# Side-chain swaps in a nanobody against a Pcc1-like subunit

The starting design was a 119-residue nanobody (VHH) that had no reliably modelled position on its target, the Pcc1-like subunit of the KEOPS complex from Halobaculum. All structures and changes in binding were computed, and none was measured.

Target sequence: MPAPDAYDHRAVLRFPYPDQRRASVVHGAIAVEVGDIDDERSTAAVDRAGDTVEVTVRARDLVALRAGVNTWTRLVETAETVAATAER

Starting nanobody: EVQLVESGGGVVQPGGSLRLSCAASGSTSGIILMAWYRQAPGKQRELVALINRKDWTYSADSVKGRFTISRVNAKDTVYLQMNSLRPEDTALYYCYMLLLRSGDPLAYWGQGTLVTVSS

Predicted complex (target, then binder):
């Protein structure tokens, strides 16, 4: 398994939720894309700490970083709809 | 476009078992999550269980230990095994799938399959 190379640009996206259950659903909905959508220009990691989901995007340059941040933000927003439907 | 078709619903006595199936057809590449929801009369739709592409699962507390979600790797099919059924499990059960296509999340719902648990 090769390590990521030369990803000099990094963003941490933090998504707090009212409780651990919502955070867990969002995490489970998006975790599948970790490692599977990586390319030569960017990679991401997803973690959950209690009520907060963290997405760390690393990229070779700022254009790739912005693209990765936008993609993960949209994915998280859709997953939040899944969690909200589960509550309502 | 994606179409989801549920099957396996029916009438069963308390303590019985049913297995729901949901098959996806059409342009199904990019599925990242499959789930079952249910809606009982007079209640809001609720998440029952979900499974992602790497087989991580979540189940609602009300069904833990009784319901198991699963999928078949080579197929776009998700199952819900329902054991030890109770009258409060009576609901319309919906299949849900989330796809990621060129960075765009797309959600699809089935039409539902009715499960009735009664004496």
């Amino acid at each position: 398994m090769p390590a990521p190379d030369a990803y000099d640009h990094r963003a941490v996206l933090r998504f707090p939720y009212p409780d651990q259950r919502r955070a867990s659903v969002v995490h489970g909905a998006i975790a599948v894309e970790v490692g599977d959508i990586d390319d030569e220009r960017s990679t991401a990691a997803v973690d959950r700490a209690g009520d907060t989901v963290e997405v760390t995007v690393r990229a070779r340059d700022l254009v790739a970083l912005r693209a990765g941040v936008n993609t993960w933000t949209r994915l998280v927003e859709t997953a939040e709809t899944v969690a909200a439907t589960a509550e309502r | 476009e994606v179409q989801l078709v549920e099957s396996g619903g029916g009438v069963v006595q308390p303590g019985g078992s049913l297995r729901l199936s949901c098959a996806a057809s059409g342009s199904t590449s990019g599925i990242i999550l499959m789930a079952w929801y249910r809606q009982a009369p007079g209640k809001q739709r609720e998440l029952v269980a979900l499974i992602n592409r790497k087989d991580w699962t979540y189940s609602a507390d009300s069904v833990k230990g009784r319901f198991t979600i699963s999928r078949v790797n080579a197929k776009d099919t998700v199952y819900l095994q329902m054991n030890s059924l109770r009258p409060e499990d009576t609901a319309l059960y919906y299949c849900y799938m989330l796809l990621l296509r060129s960075g765009d999340p797309l959600a699809y719902w089935g039409q539902g399959t009715l499960v009735t648990v009664s004496s």

Numbering runs sequentially along each chain rather than by an antibody scheme. Every swap was made in the binder, and each variant was compared with the baseline, the best design up to that point.

## The binder's CDR loops

The variant with N52D and R53T was predicted to bind less avidly than the baseline. These swaps made CDR2 more negative, but with neither design placed reliably, no contact explained the result.

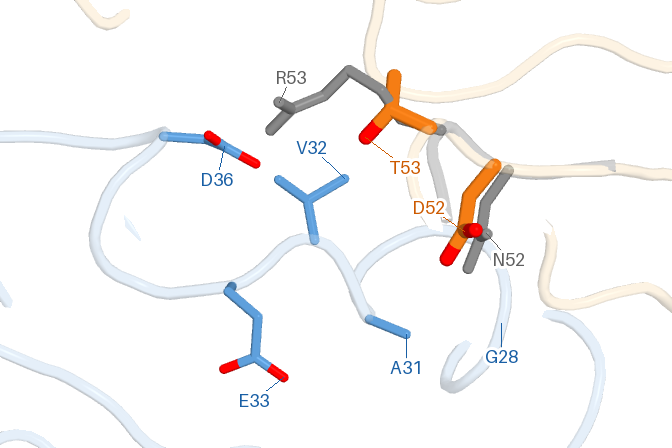
Binder swaps N52D and R53T near target G28, V32 and D36, with old side chains gray, new ones orange and target residues blue. These views use one predicted model apiece and draw its polar contacts as dashes; the discussion ignores those that don't recur across predictions.

For K54F in CDR2 and D104E in CDR3, predicted binding stayed about the same. Trading a lysine for a ring and lengthening an acid left the pose unresolved.

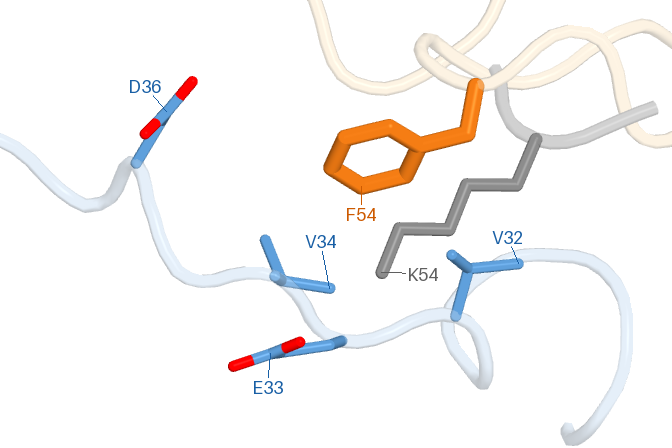
K54F with target V32, E33, V34 and D36.

The prediction for L50Y with D104G was a loss. CDR2 gained bulk and CDR3 shed a charge, but there were still no dependable contacts to interpret.

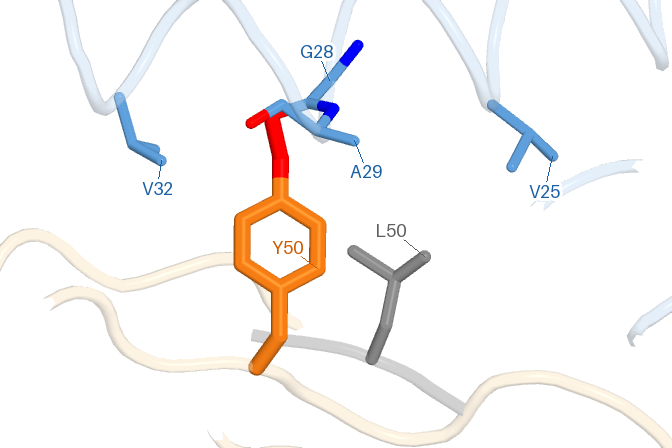
L50Y with target V25, G28, A29 and V32.

Carrying L33E and Y58R, the binder was expected to associate less readily. Charges replaced two largely nonpolar side chains in CDR1 and CDR2, and placement remained uncertain.

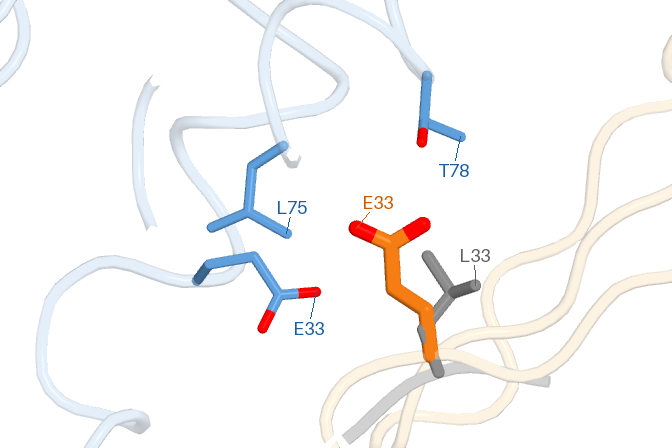
L33E with target E33, L75 and T78, the old binder laid onto the new pose.

L33F and R53K together greatly helped predicted binding, and a well-defined pose emerged. Binder F33 lay against target A29 and V82, while binder K53 rested on target V32 and formed a salt bridge with D36. The small nonpolar target residues plausibly suited a flat ring, though either swap could have contributed. Both entered the baseline.

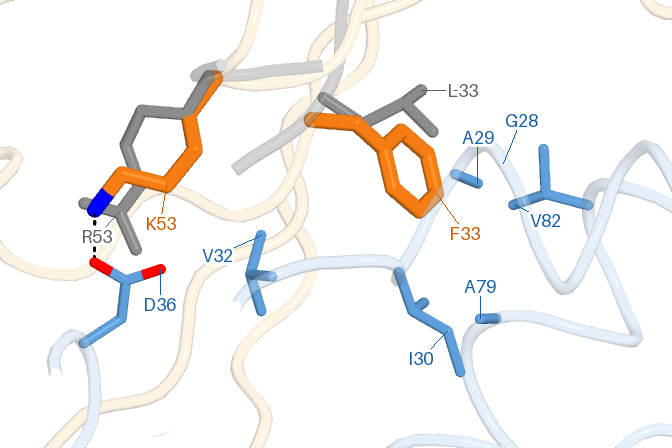
L33F and R53K with target A29, V32, D36 and V82.

## The helical face of the target

With F33S and L98F, the binder was modelled to bind far less avidly, and its pose dissolved. Binder F33 had covered target A29 and V82, and L98, in CDR3, had met target L75, T78 and A79. Serine may have left a cavity, or the new ring may have crowded the helix.

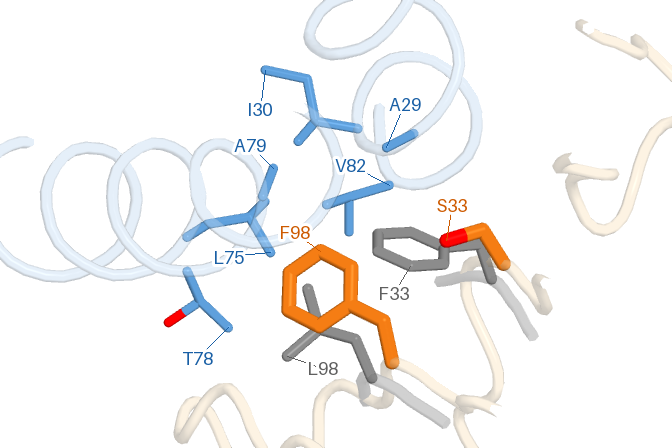
F33S and L98F with target A29, L75, T78 and V82.

The F33W and G103F variant was also expected to bind far less avidly and could not be placed reliably. Tryptophan may have been too large for the patch at target A29 and V82. Alternatively, the CDR3 turn may have needed its flexible glycine, which had only grazed target T71 and R74.

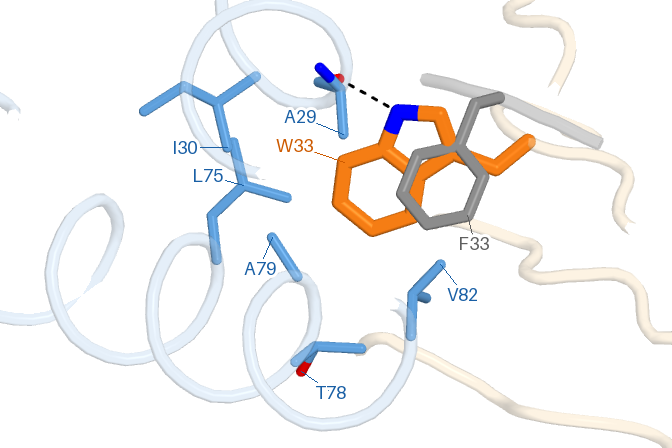
F33W with target A29, I30, A79 and V82.

For Y58F and A107V, predicted binding improved. Binder F58 kept the tyrosine's contacts with target V25 and A86 and added R21, while position 107 in CDR3 still only brushed target T78. The backbone of binder G103 also gained a hydrogen bond to target R74. Removing a hydroxyl may have suited the nonpolar patch, although neither swap was tested alone. Both were carried forward.

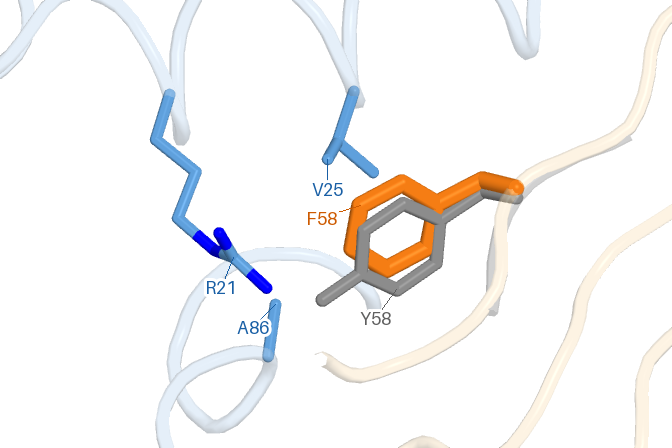
Y58F with target R21, V25 and A86.

The computed result for W56F with F58W was a loss. Binder position 56 still lay over target G28, but W58 retained only V25, giving up target R21 and A86. The larger ring perhaps fitted less well, despite a new contact between binder L47 and target V82.

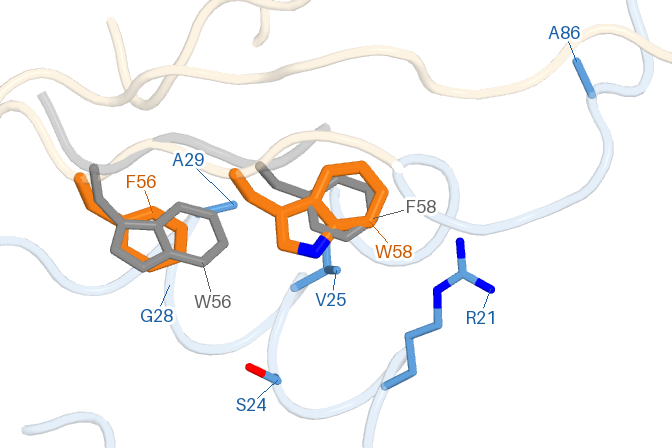
W56F and F58W with target R21, V25, G28 and A86.

The binder bearing F33L and W56Y was predicted to associate far less readily, with no settled pose. Its F33 had sat on target A29 and V82, and its W56 on target G28. Restoring the original leucine echoed the uncertainty of the starting design, suggesting a role for the phenylalanine, though the tyrosine could have shared responsibility.

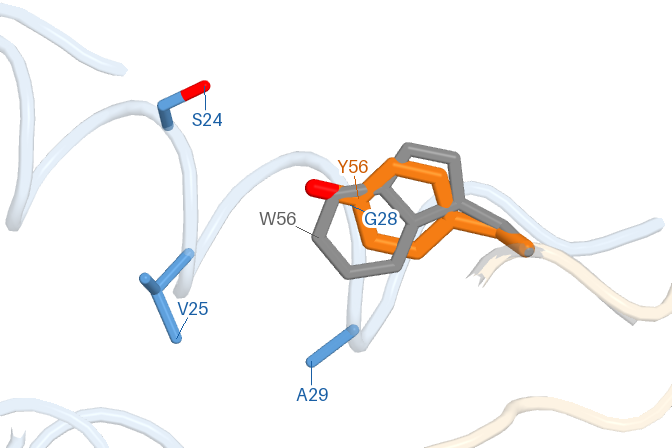
W56Y with target S24, V25, G28 and A29, the variant laid onto the earlier design's pose.

K53S and L98V helped predicted binding and joined the baseline. Binder K53 had by then kept just a glancing contact with target V32, as did the serine. Binder V98 touched only target T78, where leucine had also reached L75 and A79. Contacts from binder N52 to target A29 and binder P105 to target T78 disappeared. In exchange, framework Y37 and the L47 backbone hydrogen-bonded to target T85, and L47 met target V82. Smaller side chains may have let the framework settle closer.

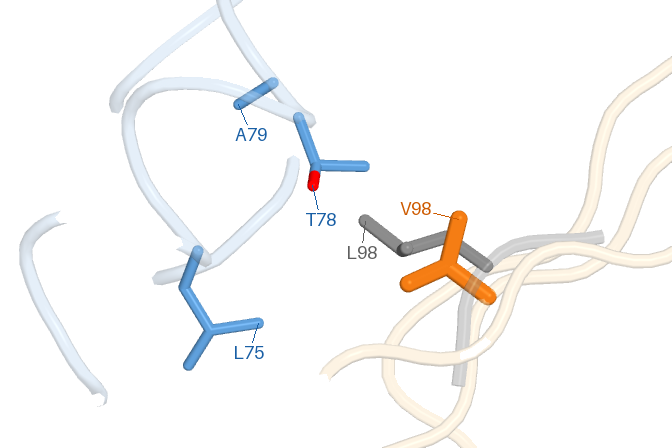
L98V with target L75, T78 and A79.

## Around the rim of the interface

With N52L and W56R, the binder was expected to bind far less avidly, and its placement became uncertain. Binder N52 had touched target V32 and hydrogen-bonded to the backbone of target G28, a bond that a leucine side chain cannot make. Arginine was probably also a poor substitute for the flat W56 ring over that glycine.

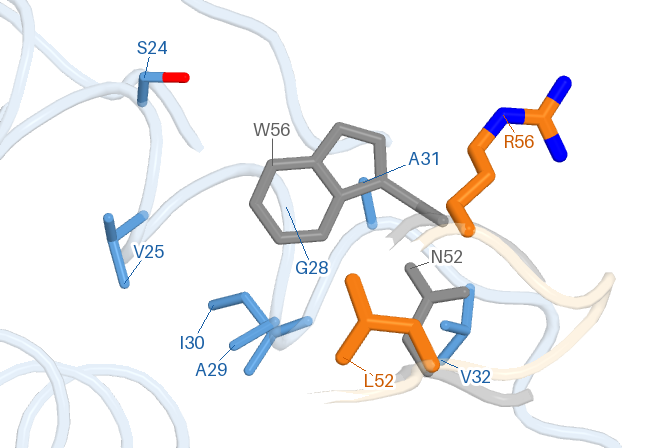
N52L and W56R with target G28, A29 and V32, the variant laid onto the earlier design's pose.

The S102E and D104F variant was predicted to bind about as avidly as the baseline, which was retained. Binder position 102 made no lasting contact in either form, while F104 lay against target R74 in place of the aspartate's salt bridge. Rings can pair favorably with arginine, which may have compensated. Elsewhere the binder gained contacts with target D36 and T78 but lost others with V32, V34 and T71.

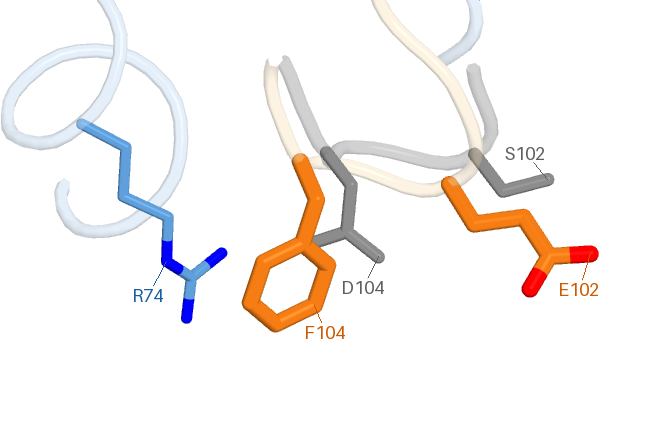
S102E and D104F with target R74.

For G30T and Y96V, predicted binding deteriorated. Binder position 30 in CDR1 still skimmed target D36, and position 96 in CDR3 still met target V82. The binder gained contacts with target L75, A79 and the V82 backbone, but its L47 lost both V82 and T85, including the backbone hydrogen bond. That weakened framework contact may explain the outcome.

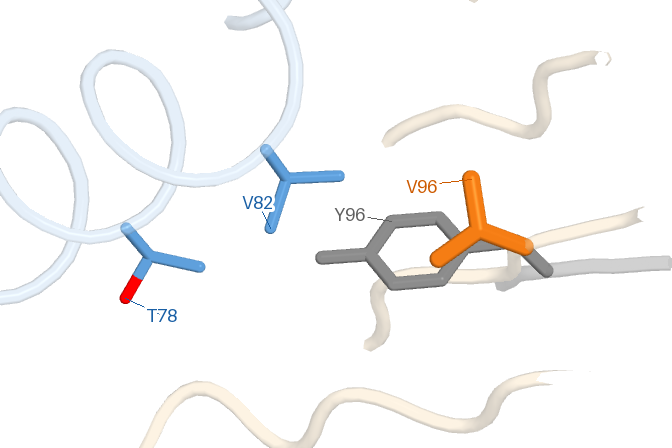
Y96V with target T78 and V82.

The prediction for F58L with D104S was a large loss. Binder L58 reached target V25 but no longer A86, and S104 offered target R74 a hydrogen bond instead of a salt bridge. Binder L47 also lost its backbone bond to target T85, and L100 parted from target V34. Loosening at both ends of the interface was a plausible cause.

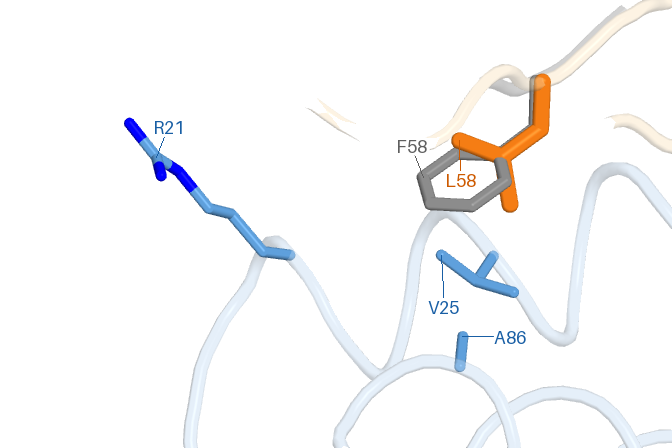
F58L with target R21, V25 and A86.

Given F33T and W56N, the binder was modelled to associate far less readily and had no dependable pose. Small polar side chains replaced the rings that had covered target A29, V82 and G28, presumably removing much of the buried nonpolar surface.

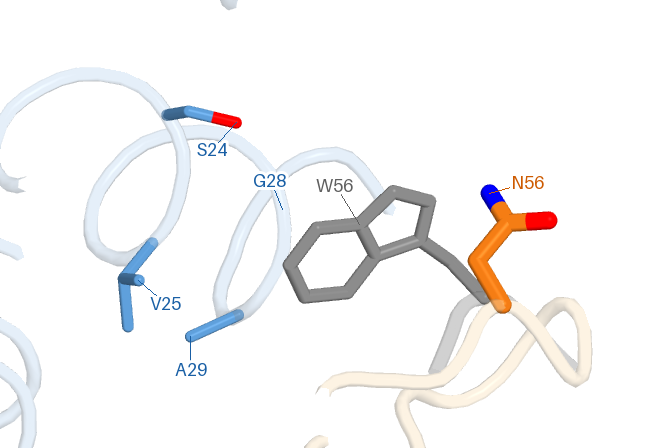
W56N with target S24, V25, G28 and A29, the variant laid onto the earlier design's pose.

## The assembled interface

The best design differed from the start by L33F, R53S, Y58F, L98V and A107V. It had a confidently modelled interface and was predicted to bind far better than the starting nanobody.

Final nanobody: EVQLVESGGGVVQPGGSLRLSCAASGSTSGIIFMAWYRQAPGKQRELVALINSKDWTFSADSVKGRFTISRVNAKDTVYLQMNSLRPEDTALYYCYMVLLRSGDPLVYWGQGTLVTVSS

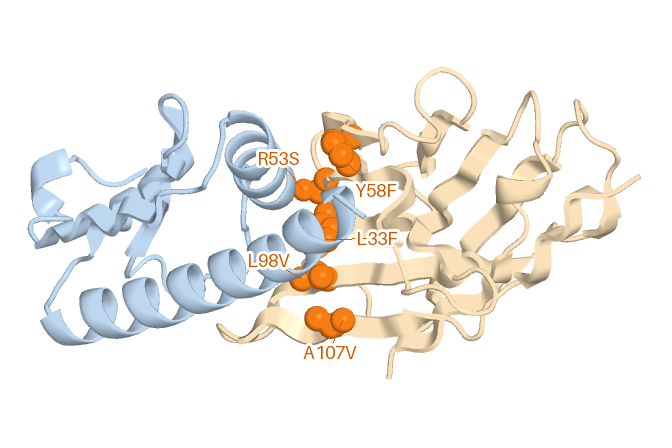
The final complex, with the target pale blue, the binder pale orange and side chains that differ from the start shown as orange spheres.

Because swaps came in pairs, preferences at single positions remain inferences. The predictions favored nonpolar cover for the target's helices: binder F33 on A29 and V82, W56 on G28, F58 on V25 and A86, and Y96 on V82. A compact V98 suited target T78, while binder I32 and L100 both reached target V34.

Polar contacts bordered this core. Binder N52 bonded to the backbone of target G28, and G103 to target T71 and R74. In the framework, Y37 and L47 held target T85, Q44 met R88, and D61 paired with R21. Target R74 appeared to accept either an aspartate or a phenylalanine at binder position 104, and the salt bridge to target D36 was dispensable.

The predictions argued against replacing the binder's F33 or W56, against either a larger ring or a leucine at position 58, and against swaps that pull L47 away from target T85. Overall, they favored closely fitting rings on the target's small helical residues, with room for the framework to lie alongside.